# A nanobody against the strands and loops of an OB-fold protein

The surface this nanobody covers belongs to a bacterial OB-fold domain-containing protein. Its centre is formed by two strands, each bearing a glutamate, and the short loop that joins them. A tyrosine and an isoleucine from another strand lie nearby, and a helix contributes a methionine.

Target sequence: MKSFVLCLLLPLLHYQQPAYTIGEVMRKARQLHSDSTTVQITGYIIKKVGETDYMFEDKTAEIRVDIDPKFMPQRPVSDKEAVVIKALVQYEVNKPITLKVNQPVVNQ

Starting nanobody: QLQLVESGGGLVQAGGSLRLSCTASGSTHRMGWFRQGPGKEREFVAVISISTGRTYYVDSVKGRFTISRDNAKNTLYLQMNSLKSEDTAVYYCAALTAPGSIDRYWGKGTRVTVSS

Co-folded model of the target and the binder:
């Protein structure tokens, strides 16, 4: 009767991971990087700073994100519209923390 | 090392107003206010992004508090109107100096007391 309950709960927990703020990501960056955790963050793409590099902000901080064009929506993204990104955390000692988007960016 | 100096705290009656100031000794890209009430943890109040001017507030102060910045003076302001006793706290200025940096800088705080 109860032999499969624990196994079924583990996948459900992964499907329901809470959103992170940039500040939370930065505080946990070493662990998130080491674990290869994909973080979900709601915020604003405010400036393009390279071919695939953008500045992204939420209420807690601002961070540089690498977004391959294949993950960008076809409609241009306004800096006045929130988006949801899903990204890997790039951590290196004595360097700014950055993100690498690994799933399609979603407009809100 | 960045230094942040707050001023403008004091004693005020409920319904009154105060304006807090915070002067930064160097460049910042994001500045904000946190507060710590008696027996409570430090909590977020408001923040302004220097690059975009975008502001964020905790719900309990929306419509009453306004964050702003004078770029020429490198000074952050918090205009606090319609003050309530629950706004009594030490108010701390906080800053980030670069995107993706974990170094958050803090002032020493300025005390605000709201009497009923």
């Amino acid at each position: 009767m109860k032999s499969f309950v624990l196994c079924l709960l583990l996948p459900l927990l992964h499907y329901q991971q809470p959103a992170y703020t940039i500040g939370e990501v930065m505080r946990k960056a070493r662990q998130l990087h080491s674990d290869s955790t994909t973080v979900q963050i709601t915020g604003y793409i405010i400036k393009k700073v390279g071919e695939t590099d953008y500045m992204f902000e939420d209420k807690t901080a601002e961070i540089r994100v690498d977004i391959d064009p294949k993950f960008m929506p076809q409609r241009p993204v306004s800096d006045k519209e929130a988006v949801v990104i899903k990204a890997l955390v790039q951590y290196e000692v004595n360097k700014p923390i950055t993100l690498k988007v690994n799933q399609p960016v979603v407009n809100q | 090392q960045l230094q942040l100096v707050e001023s403008g705290g004091g004693l005020v009656q409920a319904g009154g107003s105060l304006r807090l100031s915070c002067t930064a000794s160097g460049s910042t890209h994001r500045m904000g206010w946190f507060r710590q009430g008696p027996g409570k943890e430090r909590e977020f109040v408001a923040v302004i992004s220097i690059s975009t001017g975008r502001t964020y507030y905790v719900d309990s102060v929306k419509g009453r508090f306004t964050i702003s910045r004078d770029n020429a003076k490198n000074t952050l302001y918090l205009q606090m109107n319609s003050l309530k006793s629950e706004d009594t706290a030490v108010y701390y200025c906080a800053a980030l100096t670069a995107p993706g940096s974990i170094d958050r800088y803090w002032g020493k705080g300025t005390r605000v007391t709201v009497s009923s």

All structures and binding outcomes here come from computer modelling, and none is measured. Residues are numbered sequentially along each chain, not by an antibody scheme. Each mutant is compared with the parent sequence, meaning the best design so far.

## The CDR3 backbone and the surroundings of target Glu57

The first mutant changes Val47 to Ile, just before CDR2, and Gly100 to Val, in CDR3. Its predicted binding is worse than that of the parent sequence. In the parent, Val47 only grazes target Lys59, while Gly100 forms backbone-to-backbone hydrogen bonds with target Glu62 and Ile97. The mutant cannot be placed reliably on the target. Backbones this close may leave no room for a branched side chain, although Ile47 could also contribute.

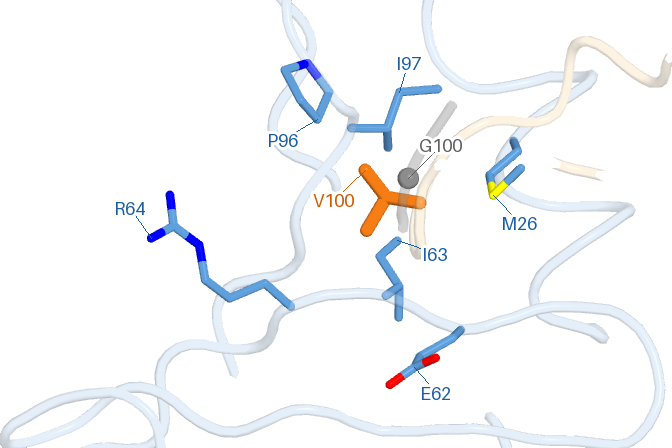
Gly100 to Val is laid onto the parent's pose near target Glu62 and Ile97, with the old residue gray, the new one orange and the target's residues blue. Here and below, any dashes link polar atoms that lie close in one sampled model; some don't hold up in repeat predictions, and the text doesn't count them.

Changing Arg30 to Phe in CDR1 and Ser49 to Thr in CDR2 leaves the binder about equally potent in predicted binding, and the parent is kept. Arg30 forms a salt bridge with target Glu57 and hydrogen bonds to the backbone of target Asp58, Lys59 and Ala61. Phe30 instead rests against target Thr60, Ala61 and Glu62. Ser49 hydrogen bonds to target Glu57, whereas Thr49 simply lies against it. Elsewhere, binder Val47 meets target Lys59 and binder Ser51 gains a hydrogen bond to target Glu62. The new contacts plausibly offset the lost ones.

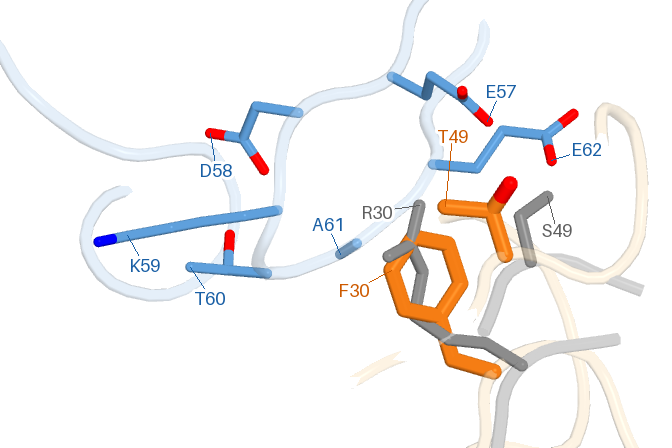
Arg30 to Phe and Ser49 to Thr are shown beside target Glu57 through Glu62.

For the binder carrying Arg54 to Tyr in CDR2 and Gly100 to Leu, modelled association is strongly disfavored relative to the parent sequence. Arg54 normally lies against target Tyr44, pairs with target Glu57 and hydrogen bonds to the backbone of target Asp79. No trustworthy complex emerges for the mutant. Tyrosine lacks the positive charge and leucine may crowd the CDR3 backbone contact, so either could be responsible.

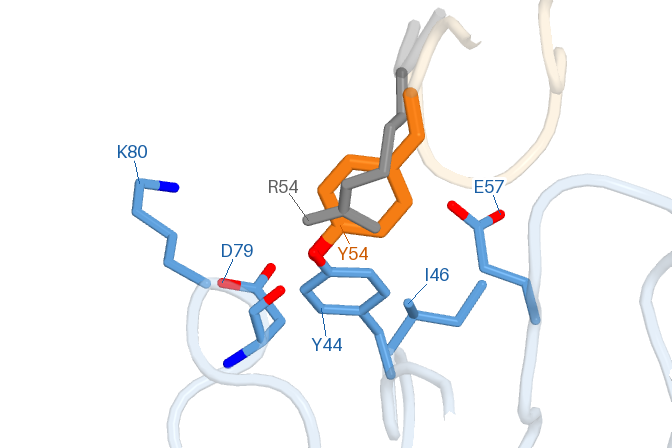
Arg54 to Tyr is laid onto the parent's pose near target Tyr44, Glu57 and Asp79.

After Arg30 to Ile and Ser49 to Arg, computed binding is far worse than that of the parent sequence. Both original side chains engage target Glu57, and the mutant's position on the target is uncertain. An arginine at 49 might seem able to replace the charge lost at 30, but a space that suits serine may be too small for it.

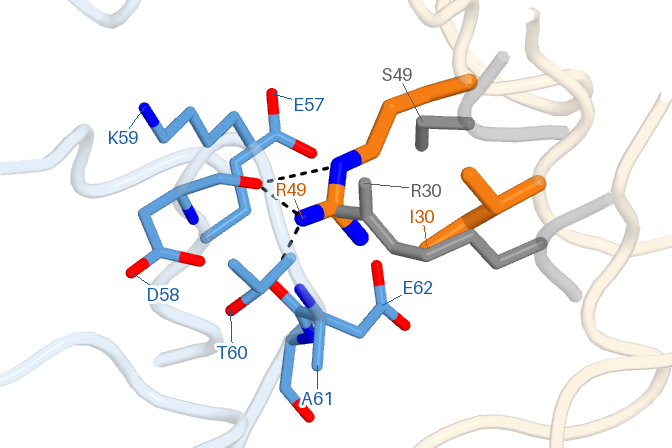
Arg30 to Ile and Ser49 to Arg are shown with target Glu57 through Glu62.

## Target Met26, Ile46 and the central strands

Together, Ser51 to Tyr in CDR2 and Ile102 to Leu in CDR3 are predicted to render the binder more potent at binding. Ser51 scarcely reaches target Ile46 and Glu62, whereas the tyrosine ring settles against that isoleucine. Leu102 contacts target Met26, as Ile102 did. Better coverage of nonpolar surface is a reasonable explanation, though the credit cannot be divided. Both changes enter the parent sequence.

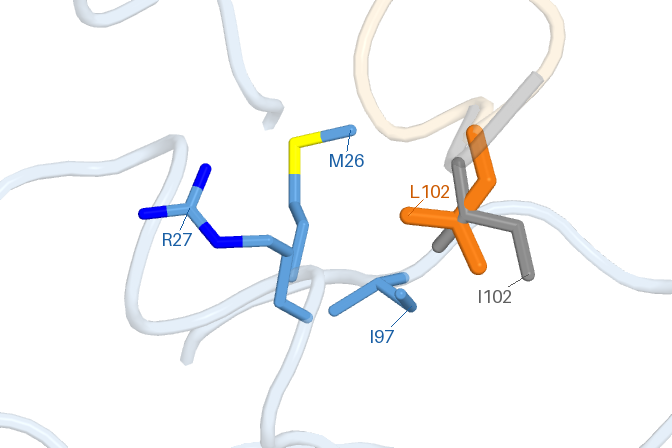
Ile102 to Leu is shown near target Met26, Arg27 and Ile97.

With Ser49 to Leu and, just past CDR2, Tyr56 to His, predicted association is strongly disfavored relative to this new parent. Leu49 touches target Glu57 but cannot supply serine's hydrogen bond. Tyr56 lay against target Asp58 and Lys59, while His56 finds no lasting contact. Binder Arg54 also loses its bond to the backbone of target Asp79, suggesting that the disturbance spreads across CDR2.

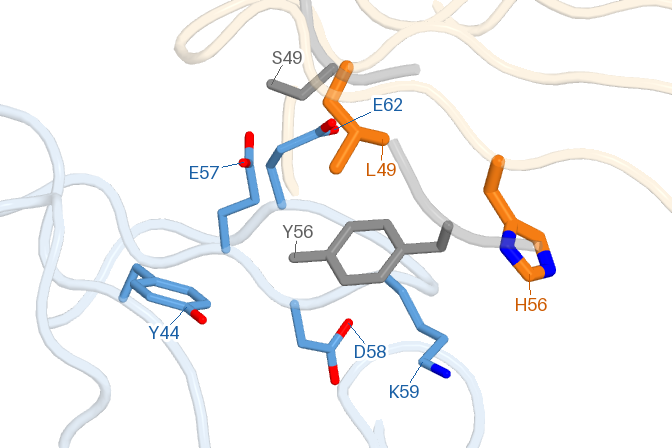
Ser49 to Leu and Tyr56 to His are shown near target Glu57, Asp58 and Lys59.

After Gly100 to Trp alone, modelled binding is far worse than that of the parent sequence. Tryptophan leans on target Met55 and Ile63, but the backbone hydrogen bonds to target Glu62 and Ile97 disappear. Binder Tyr51 and Leu102 pick up target Lys47 and Gly23 respectively, while binder Arg30 stops packing against target Glu62. This mutant isolates position 100: added packing apparently cannot repay the loss of backbone pairing.

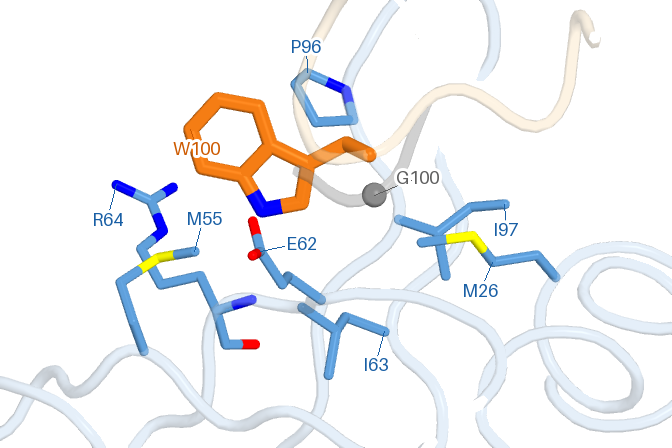
Gly100 to Trp is shown among target Met55, Glu62, Ile63 and Ile97.

Changing Tyr51 to Asn and Tyr56 to His makes the binder neither more nor less potent in predicted binding, so the parent stays. Asn51 gives up the ring's packing and only brushes target Ile46 and Lys47. His56 keeps target Lys59 but loses Asp58, and binder Thr52 gains packing against target Glu57. Since histidine is tolerated here, Leu49 becomes the likelier cause of the earlier drop with His56.

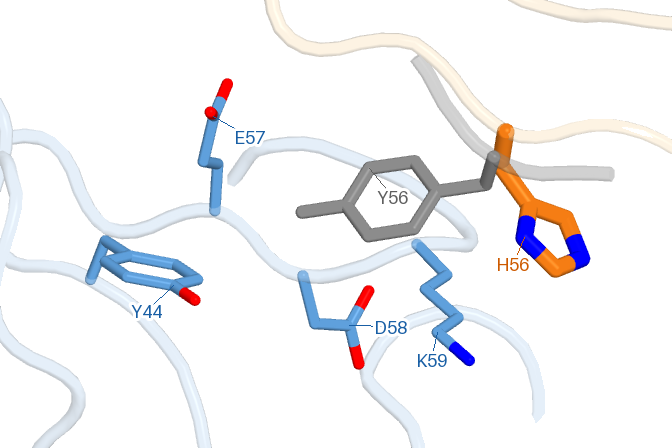
Tyr56 to His is shown near target Asp58 and Lys59.

## The target's Glu57–Glu62 segment and its neighbours

For the binder carrying Arg54 to Trp and Tyr56 to Glu, computed association is heavily disfavored relative to the parent sequence. No dependable binding geometry is found, so we reason from the parent. Tryptophan cannot keep the salt bridge to target Glu57, and glutamate replaces a ring lying against target Asp58 and Lys59. Together they make the binder more negative opposite acidic residues, which may cause repulsion.

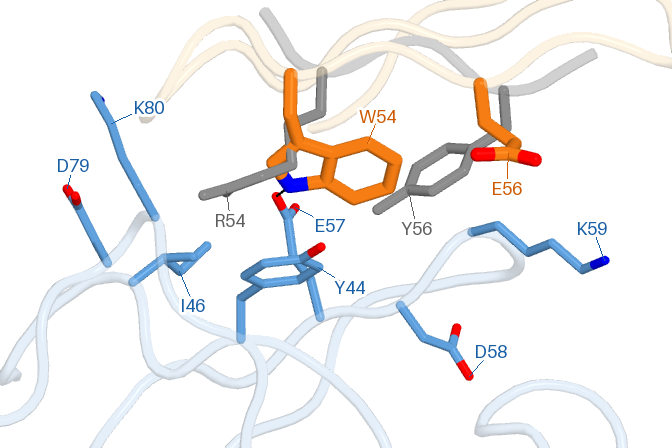
Arg54 to Trp and Tyr56 to Glu are shown with target Tyr44, Glu57, Asp58, Lys59 and Asp79.

Binding after His29 to Arg in CDR1 and Gly100 to Ile is expected to be far worse than that of the parent sequence. In this parent, His29 only skims target Glu62. Arginine could in principle pair with that glutamate, but the mutant has no reliable placement in which to check. The result fits the idea that a side chain at 100 obstructs backbone pairing.

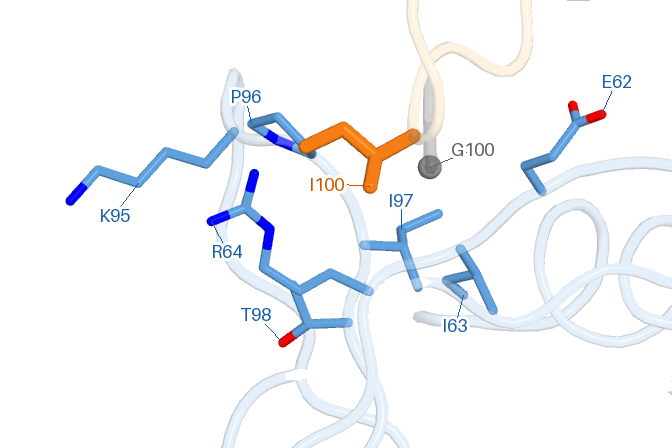
Gly100 to Ile is laid onto the parent's pose near target Glu62, Ile63, Pro96 and Ile97.

Changing Tyr56 to Leu and Leu102 back to Ile renders the binder less potent in predicted binding. Leu56 retains target Lys59 but not Asp58, Ile102 still meets target Met26, and binder Tyr51 gains target Lys47. His56 also lost the aspartate in a mutant that held level, so these contacts do not clearly explain the decline.

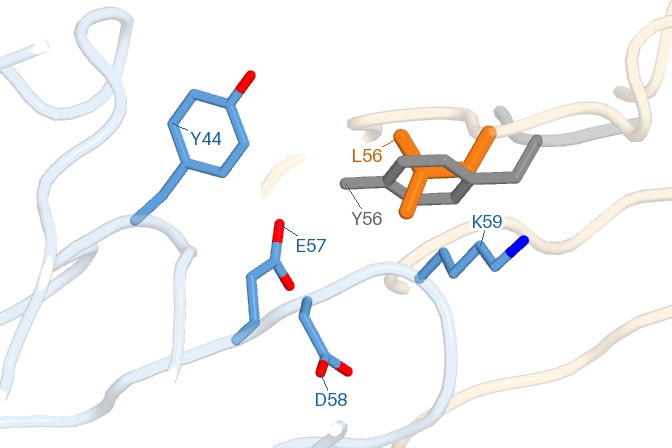
Tyr56 to Leu is shown near target Asp58 and Lys59.

With Arg30 to Trp and, in CDR2, Thr52 to Asn, modelled association is disfavored relative to the parent sequence. Trp30 covers target Lys59, Thr60 and Ala61, but lacks arginine's backbone hydrogen bonds and its salt bridges, which in this parent reach target Glu57 and Glu62. Thr52 contacts target Ile46 and hydrogen bonds to target Glu57, whereas Asn52 hardly reaches either. Binder Arg54 loses its salt bridge too. New packing by binder Val47, Tyr51 and Leu102 seems insufficient to cover so broad a polar loss.

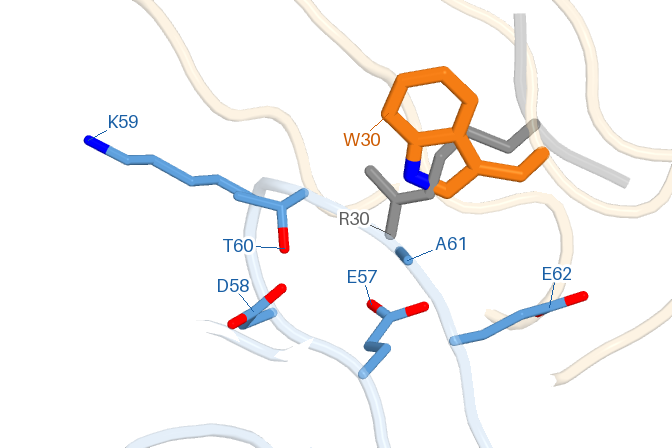
Arg30 to Trp is shown beside target Glu57 through Glu62.

After Ser49 to Arg and Gly100 to Trp, predicted binding is far worse than that of the parent sequence. The complex cannot be modelled with confidence. In the parent, Ser49 bonds to target Glu57 and Gly100 pairs with the target backbone. Trp100 alone already causes a large drop, so this mutant says little about Arg49.

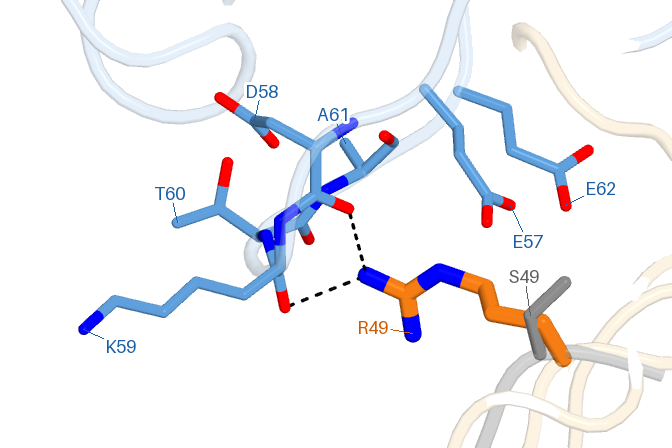
Ser49 to Arg is shown with target Glu57 through Glu62.

## CDR3 and CDR1 around target Thr60–Glu62

Two CDR3 changes, Leu96 to Asp and Ser101 to Asn, render the binder more potent in computed binding. Leu96 only grazes target Thr60 and Ala61, and Asp96 has no persistent partner on the target. Position 101 stays at the fringe of target Met26. Elsewhere, binder Leu102 gains target Ile97, and binder Arg104 hydrogen bonds to the backbone of target Thr60. Meanwhile, binder Arg30 loses its hydrogen bond to target Ala61 and its salt bridge to target Glu62, and binder Tyr51 leaves target Ile46. The benefit may be indirect, through a shift in how CDR3 sits. Both changes are carried forward.

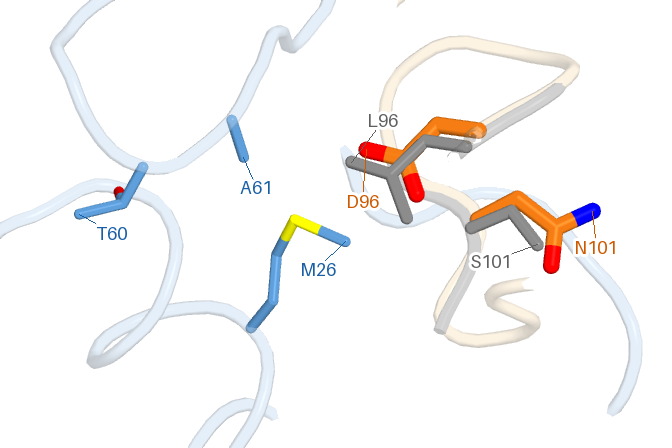
Leu96 to Asp and Ser101 to Asn are shown with target Met26, Thr60 and Ala61.

For the binder carrying Arg54 to Gly and Gly100 to Ala, predicted association is strongly disfavored relative to the parent sequence. No convincing bound arrangement is obtained. Gly54 has no side chain to reach target Tyr44, Glu57 or Asp79. Even alanine's methyl group may hinder backbone pairing at 100, but the simultaneous loss of arginine leaves that unproven.

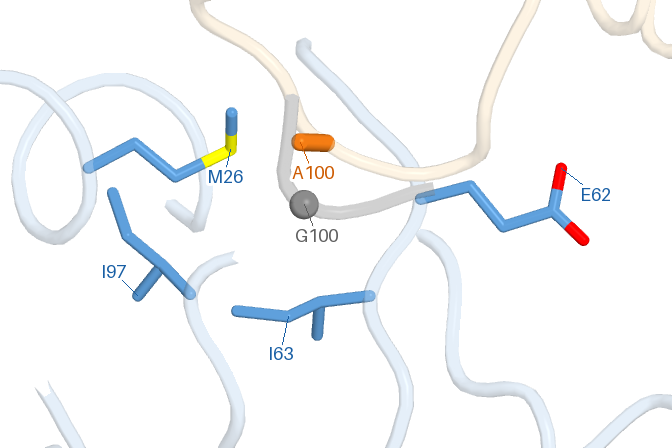
Gly100 to Ala is laid onto the parent's pose near target Glu62, Ile63 and Ile97.

After His29 to Asn alone, modelled binding is better than that of the parent sequence. In this parent, His29 both presses against target Glu62 and hydrogen bonds to it, while Asn29 keeps only the hydrogen bond. The smaller amide may donate that bond with less crowding, though the contacts do not establish this. The change is kept.

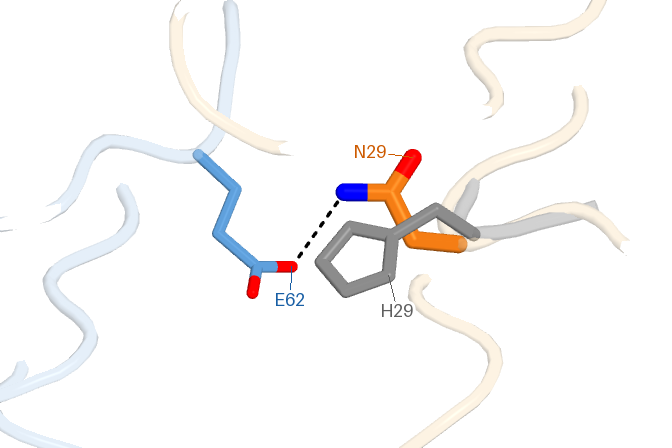
His29 to Asn is shown beside target Glu62.

## The interface as a whole

The best design combines His29 to Asn, Ser51 to Tyr, Leu96 to Asp, Ser101 to Asn and Ile102 to Leu. Its predicted binding is far better than that of the starting nanobody, and its interface is modelled with confidence.

Final nanobody: QLQLVESGGGLVQAGGSLRLSCTASGSTNRMGWFRQGPGKEREFVAVISIYTGRTYYVDSVKGRFTISRDNAKNTLYLQMNSLKSEDTAVYYCAADTAPGNLDRYWGKGTRVTVSS

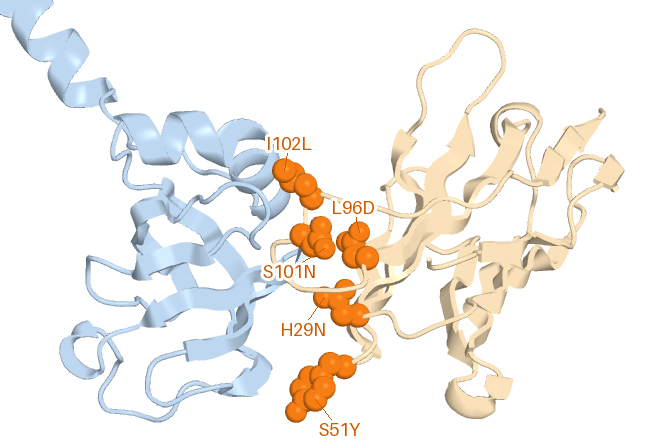
The whole final complex is shown with the target pale blue, the binder pale orange and the side chains that differ from the start as orange spheres.

The predictions favor glycine at binder position 100, where the backbone pairs with target Glu62 and Ile97. Every mutant replacing it fares worse, although only tryptophan is tested alone. Around target Glu57, they favor a positive arginine at 54 and a small hydroxyl side chain at 49. Arginine at 30 joins this network, though phenylalanine is tolerated alongside Thr49. At 29, a compact hydrogen bond donor, asparagine, suits target Glu62.

Around this polar centre, the favored design packs Tyr51 against target Lys47, Thr52 against target Ile46, and Tyr56 against target Asp58 and Lys59. In CDR3, Pro99 covers target Met55, Glu62 and Ile63, and Leu102 covers target Met26, Arg27 and Ile97. The polar Asp96 and Asn101 are favored as a pair despite little direct contact.

The predictions argue most directly against bulk at 100. On the weaker evidence of paired changes, they also argue against a large residue at 49, removal of the arginine at 54, and an acidic residue at 56.